Nanobody substitutions against a DUF642 domain-containing protein

Target, a DUF642 domain-containing protein from Mesangiospermae: MLPNGDFELGPKPSDMKGTEVLNKMAIPNWELTGFVEYISSGHTQGDMLLVVPAGKFAVRLGNEASIKQRIKVVKGMYYSLTFSAARTCAQDERLNISVAPDSGVIPVQTVYSSSGWDLYSWAFQAESEIAEIVIHNPGEEEDPACGPLIDGIAMKALYPPRPTNSKYKYILCFVRFLNIICMT

Starting nanobody, numbered sequentially rather than by an antibody scheme: QVQLQESGGGLVQAGGSLRLSCAASGTTSGIDLTGWYRQAPGKEREFVAAILSNGKTVYADSVKGRFTISRDNAKNTVYLQMNSLKPEDTAVYYCAVGRRVPGAIFKITYWGQGTQVTVSS

The predicted pose of the binder on its target:
Amino acid sequence: MLPNGDFELGPKPSDMKGTEVLNKMAIPNWELTGFVEYISSGHTQGDMLLVVPAGKFAVRLGNEASIKQRIKVVKGMYYSLTFSAARTCAQDERLNISVAPDSGVIPVQTVYSSSGWDLYSWAFQAESEIAEIVIHNPGEEEDPACGPLIDGIAMKALYPPRPTNSKYKYILCFVRFLNIICMT
Amino acid sequence: QVQLQESGGGLVQAGGSLRLSCAASGTTSGIDLTGWYRQAPGKEREFVAAILSNGKTVYADSVKGRFTISRDNAKNTVYLQMNSLKPEDTAVYYCAVGRRVPGAIFKITYWGQGTQVTVSS
């Protein structure tokens, strides 16, 4: 489990200017870098309405902004990291995910047919007792109000299925940024 | 064109209940969201509740737990059940419909004429 992955614990009002988060530690369990917004589902501006995929809140990353969390893990254990992301503008938006030494860039795409959010999965094997999860917008968009939204960040340990009968064995597969690693 | 007809407003005592209805007619294709906004005198219009075409619901914090939005697709009608009403709920309530635009954003494209809700102490 990743504490406050759904962003339901938010900044104090004194740490906010509109949706802008002013203090790098204001979102519990997360360390922020750069321009970060904390936005509620139902947030309206004129005739526009934002709806988030889980709970009430989501986070938006401006250019070169990031969020990070350090979490205790079991060395050698496999974990899945899942999250939802959506773009906010009609231009390319990207996310860079870093867990331990692994890093990847995910293009954030337009999704017109369901919730407007895409689900992403990343799997890793813990190389130490601490995992540092960093989600970063490497983009250099000219409009500072542009940048990807993130919500619903979850981490789960991946275990081999337990046999209830010795004649059956199950294979646990991991996804490591679009790569599948099966554990036998 | 979409036409929206609100009904069910009126005067009610604090702690009471009302059910608002929004009946949609005309060309209803392309509606991704139906919802309710309200405007009290001298205040800006504010979001109350919405239901998406996939059935997901969204509520403003001030009404969550007291108001319930629902839809009857056979009647093209969206309902707002308002329970435990407070004097601060007094406002004109507007039905609204919207379409999806890029991201998790909806644009409100049509508004009803509004129905008055008055909650007396």

All structures and binding effects described here are computed predictions, and none has been measured.

1. The starting design takes p.Lys56Arg and p.Val58Phe in CDR2 and p.Val101Asp in CDR3, for a large predicted loss. Originally, binder Lys56 hydrogen-bonds to the backbone of target Val52 and Pro53, binder Val58 rests against target Ser41 and Val51, and binder Val101 grazes target Met48. The variant cannot be placed reliably, so its contacts offer no explanation.

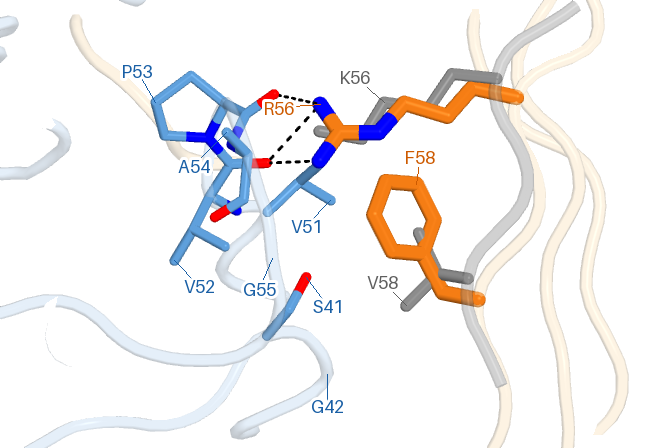
Substitutions p.Lys56Arg and p.Val58Phe, with old side chains gray, new ones orange, and target residues including Ser41, Val51 and Pro53 blue. These views use one predicted model apiece and draw its polar contacts as dashes; only those that persist from model to model count as bonds in the text.

2. With p.Ala104Tyr in CDR3, the modelled interaction gets weaker. Binder Ala104 shares a backbone hydrogen bond with target Val51 and lies against target Trp117. This loop may struggle to accommodate a large ring, though the new binding geometry is too uncertain to tell.

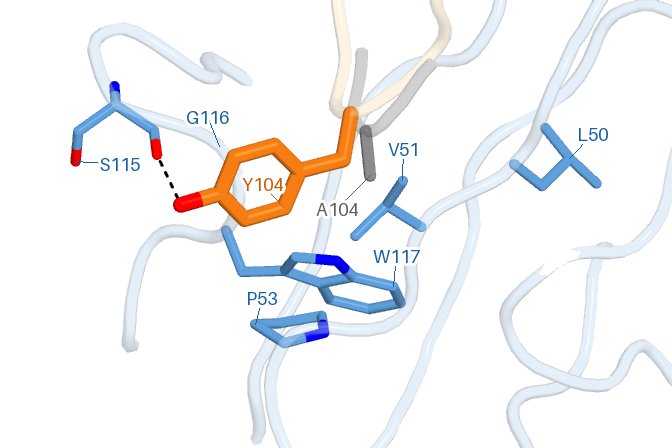
Substitution p.Ala104Tyr near target Val51 and Trp117.

3. The CDR2 substitution p.Ala50Tyr gives a predicted loss. Where alanine only brushes target Leu49, tyrosine hydrogen-bonds to target Ser41 and contacts Gly42 and Val51. However, binder Phe47, Lys56 and Val58 each lose a contact, suggesting that the ring crowds its neighbours. The starting design remains the running best.

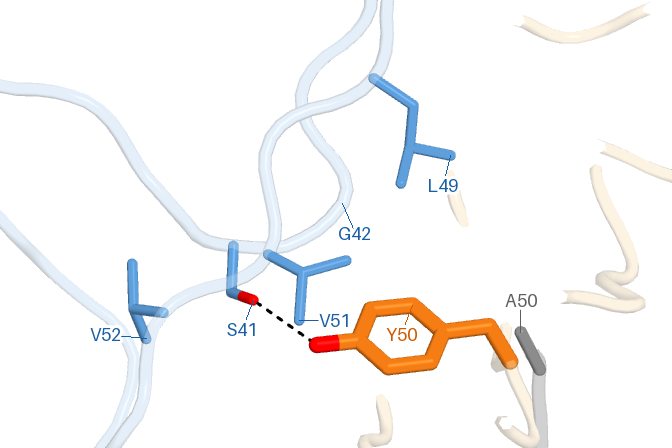
Substitution p.Ala50Tyr with target Ser41, Gly42, Leu49 and Val51.

4. Combining p.Ala50Val and p.Leu52Val in CDR2 with p.Ile105Ala in CDR3 brings a predicted gain, and this variant becomes the running best. Binder Val50 now sits against target Leu49, while the shorter side chains at 52 and 105 draw back from target Val51 and Met48, respectively. Binder Ala104 switches its backbone hydrogen bond from target Val51 to Arg87. A closer hydrophobic fit at position 50 is plausible, but no substitution is tested separately.

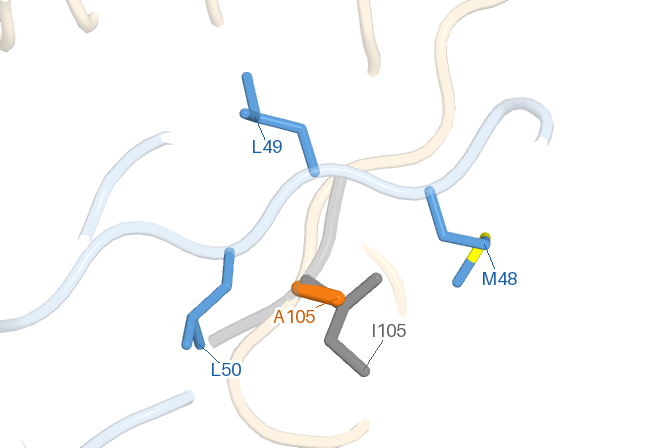
Substitution p.Ile105Ala beside target Met48, Leu49 and Leu50.

5. Together, p.Val50Phe, p.Ala105Ile and p.Phe106Gly make the modelled interaction much weaker. In the running best, Phe106 of CDR3 pairs its backbone with target Leu49 and covers target Val51. Glycine removes that ring and may loosen the loop, while binder Phe50 may be too bulky. Without a dependable model of the complex, both ideas stay tentative.

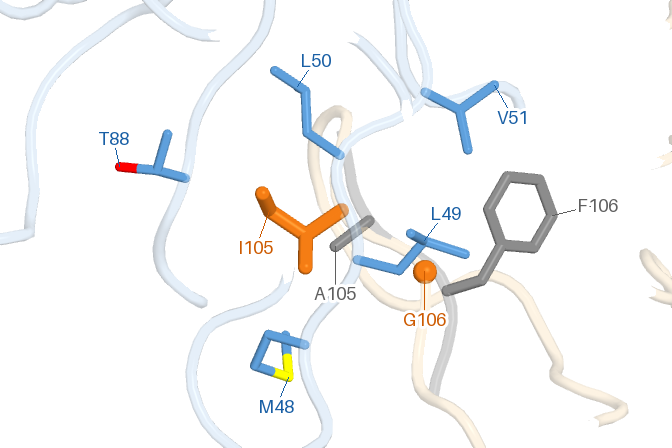
Substitutions p.Ala105Ile and p.Phe106Gly along target Met48 to Val51.

6. On its own, p.Ala105Leu leaves the modelled interaction essentially unchanged. Leucine reaches target Met48 and Leu50, whereas alanine only skims Met48 and Leu49. Extra hydrophobic contact here seems to add little, and the running best keeps Ala105.

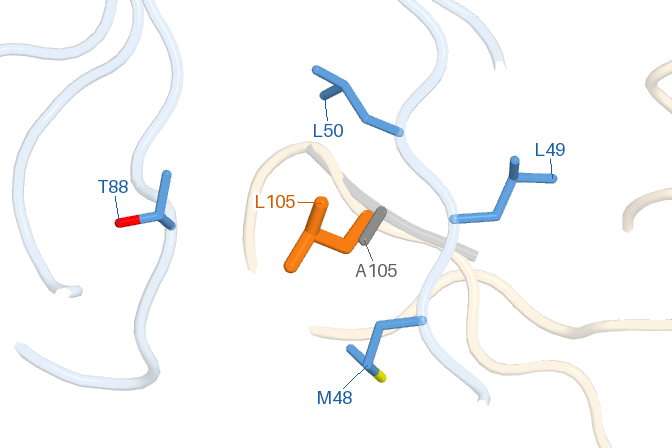
Substitution p.Ala105Leu with target Met48, Leu49 and Leu50.

7. The CDR3 pair p.Pro102Arg and p.Phe106Leu produces a predicted loss. Binder Arg102 meets target Cys89 and Ala90, replacing proline's faint contacts around target Arg87. Binder Leu106 keeps both the backbone bond to target Leu49 and the contact with target Val51. Leucine may cover that valine less well than a ring does, but the contacts do not explain the result.

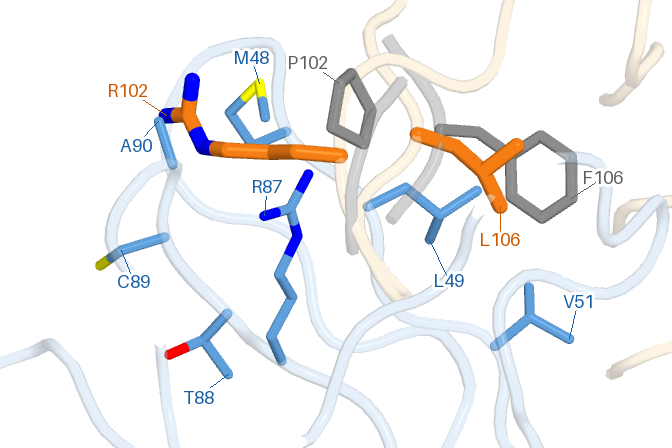
Substitutions p.Pro102Arg and p.Phe106Leu with target Leu49, Val51, Cys89 and Ala90.

8. The modelled interaction with p.Val52Asn in CDR2 is weaker. The binder's valine lightly touches target Val51, while asparagine finds no lasting partner on the target. An amide beside a hydrophobic surface may give up water without gaining a hydrogen bond in return.

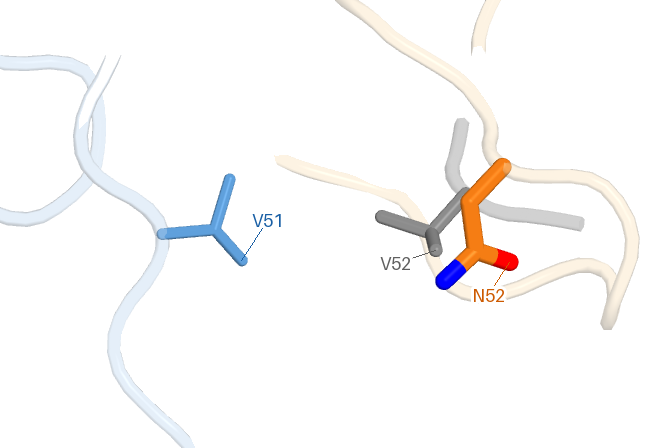
Substitution p.Val52Asn next to target Val51.

9. With p.Ala105Arg, the modelled interaction gets stronger, making this the running best. Arginine extends across target Met48, Leu49 and Leu50, a stretch that alanine hardly reaches, and binder Lys56 regains its hydrogen bond to the backbone of target Pro53. Since leucine at 105 made no difference, arginine's length or charged tip probably matters beyond simple hydrophobic contact.

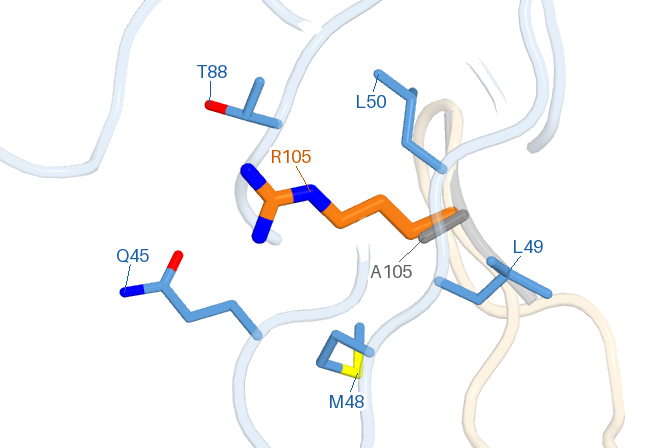
Substitution p.Ala105Arg alongside target Met48, Leu49 and Leu50.

10. A variant carrying p.Lys56Trp in CDR2 plus p.Gly103Leu and p.Ile108Leu in CDR3 shows a predicted loss. Tryptophan lies against target Val51 and Pro53 but gives up lysine's hydrogen bonds to the target backbone. Binder Leu103 reaches target Thr88 and Cys89, and binder Leu108 keeps the backbone bond to target Asp47. The lost polar bonds may outweigh the added contact, although the three effects cannot be separated.

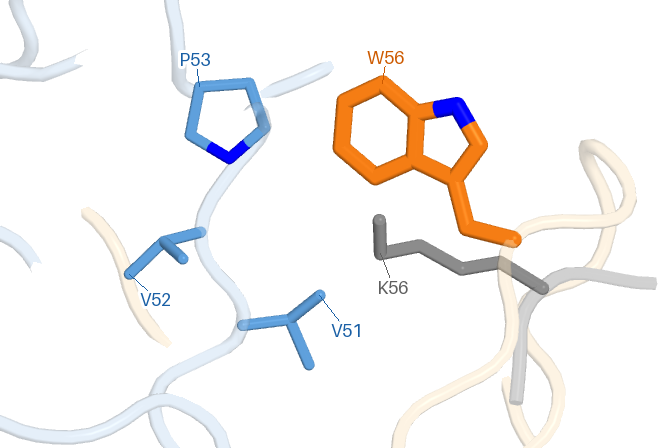
Substitution p.Lys56Trp near target Val51, Val52 and Pro53.

11. Introducing p.Ala104Phe results in a predicted loss. The ring trades alanine's contact with target Trp117 for target Pro53, Ala86, Arg87, Thr88, Ser114 and Leu149, and the backbone bond moves from target Arg87 to Val51. Meanwhile, binder Leu33 leaves target Leu49 and binder Tyr37 leaves target Thr44. Fitting the ring into this version of the loop may strain the rest of the interface.

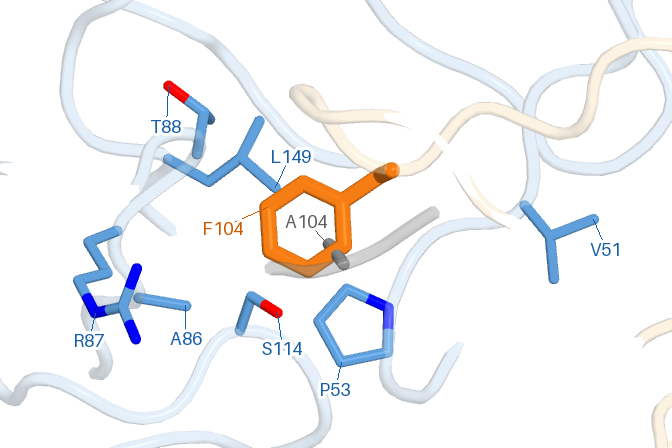
Substitution p.Ala104Phe among target Pro53, Arg87, Thr88 and Leu149.

12. The CDR3 substitutions p.Ala104Asp, p.Arg105Glu and p.Ile108Arg cause a large predicted loss. The nanobody docks differently. Its Asp104 has no stable target contact, its Glu105 leaves the target's Met48 to Leu50 stretch for a salt bridge with target Arg87, and position 108 loses its backbone bond to target Asp47. The new charge pair apparently cannot make up for the disrupted loop contacts.

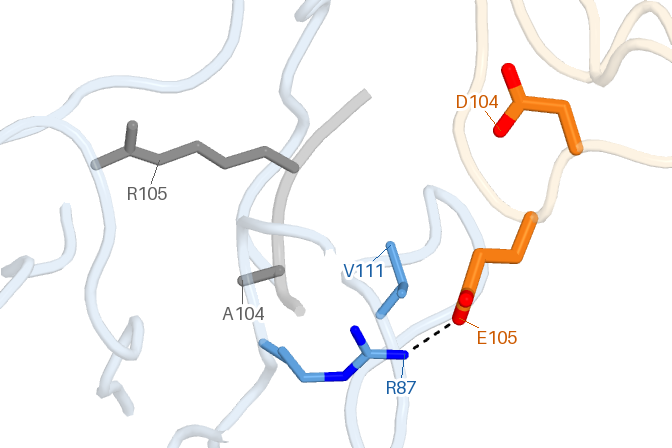
Substitutions p.Ala104Asp and p.Arg105Glu with target Arg87 and Val111, the old binder superimposed on the new pose.

13. Pairing p.Pro102Ala with p.Ala104Phe yields a predicted gain and a new running best. Binder Ala102 only grazes target Thr88, but Phe104 now nestles among target Ile39, Leu50, Arg60, Thr88 and Leu149, with a backbone bond to target Val51. Binder Tyr37 again loses target Thr44, so that loss alone is unlikely to explain variant 11. The two variants differ only at position 102, suggesting that removing the rigid proline lets the loop seat the ring in a better site.

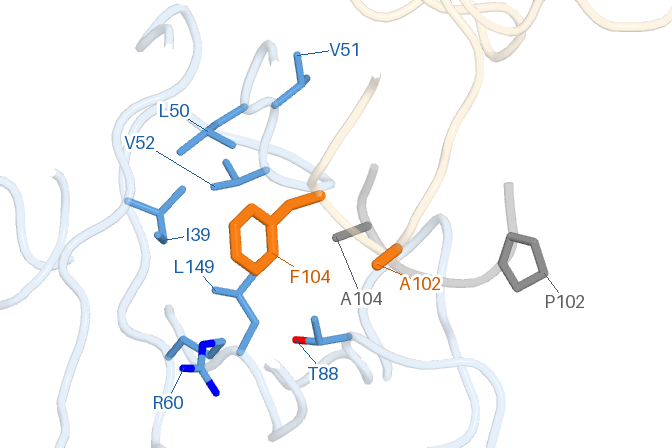
Substitutions p.Pro102Ala and p.Ala104Phe with target Ile39, Leu50, Arg60, Thr88 and Leu149.

14. After p.Phe104Asp and p.Phe106Ile, the modelled interaction is far weaker. Both positions keep their backbone bonds, but aspartate retains only target Leu149 from the ring's surroundings. Also lost are the running best's salt bridge from binder Arg105 to target Glu37 and its backbone bond from binder Gly103 to target Thr88. A short, charged side chain probably suits this largely hydrophobic site poorly, though Ile106 may contribute.

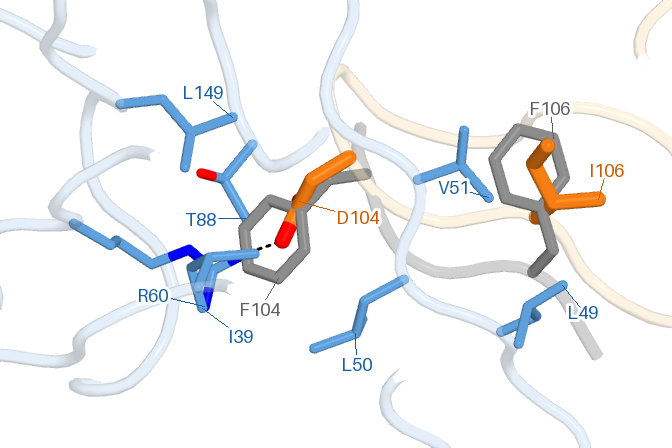
Substitutions p.Phe104Asp and p.Phe106Ile near target Leu49, Val51 and Leu149.

15. The combination of p.Lys56Glu, p.Phe104Ala and p.Phe106Tyr gives a large predicted loss. Glutamate cannot donate lysine's hydrogen bonds to the backbone of target Val52 and Gly55. Binder Ala104 vacates the ring's site and returns to target Trp117, and the salt bridge to target Glu37 disappears. Binder Tyr106 preserves phenylalanine's contacts, making the other two substitutions the likelier causes.

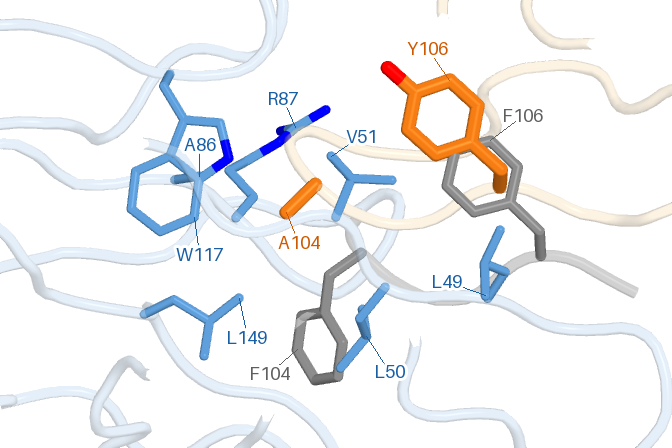
Substitutions p.Phe104Ala and p.Phe106Tyr with target Leu49, Val51, Arg87 and Trp117.

The best design overall is variant 13, a large predicted gain over the start with a confidently modelled interface. It carries p.Ala50Val, p.Leu52Val, p.Pro102Ala, p.Ala104Phe and p.Ile105Arg.

Final sequence: QVQLQESGGGLVQAGGSLRLSCAASGTTSGIDLTGWYRQAPGKEREFVAVIVSNGKTVYADSVKGRFTISRDNAKNTVYLQMNSLKPEDTAVYYCAVGRRVAGFRFKITYWGQGTQVTVSS

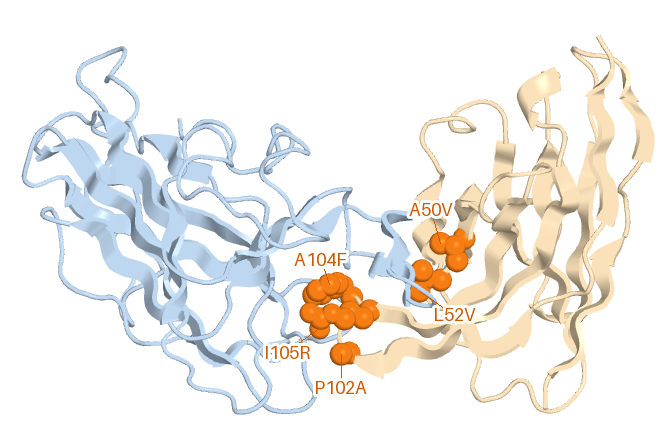
The whole final complex, with the target pale blue, the binder pale orange and side chains that differ from the start as orange spheres.

The predictions favor a CDR3 that runs along the target's Asp47 to Val51 segment, with binder positions 104, 106 and 108 making backbone hydrogen bonds to target Val51, Leu49 and Asp47. They favor phenylalanine at 104, reaching target Ile39, Leu50 and Leu149, provided position 102 is alanine rather than proline. Position 105 does best as arginine, which lies over target Met48 and Leu50 and pairs with target Glu37. Binder Phe106 covers target Val51, and binder Lys107 forms a salt bridge with target Asp47.

In CDR2, the predictions favor compact hydrophobic side chains at 50, 52 and 58, around target Leu49 and Val51, and lysine at 56 to donate hydrogen bonds to the target backbone. They disfavor aromatic bulk at 50, asparagine at 52, and a ring at 104 while Pro102 remains. Acidic residues at 56, 101, 104 or 105 and replacements of Phe106 also accompany predicted losses, although each appears only alongside other substitutions.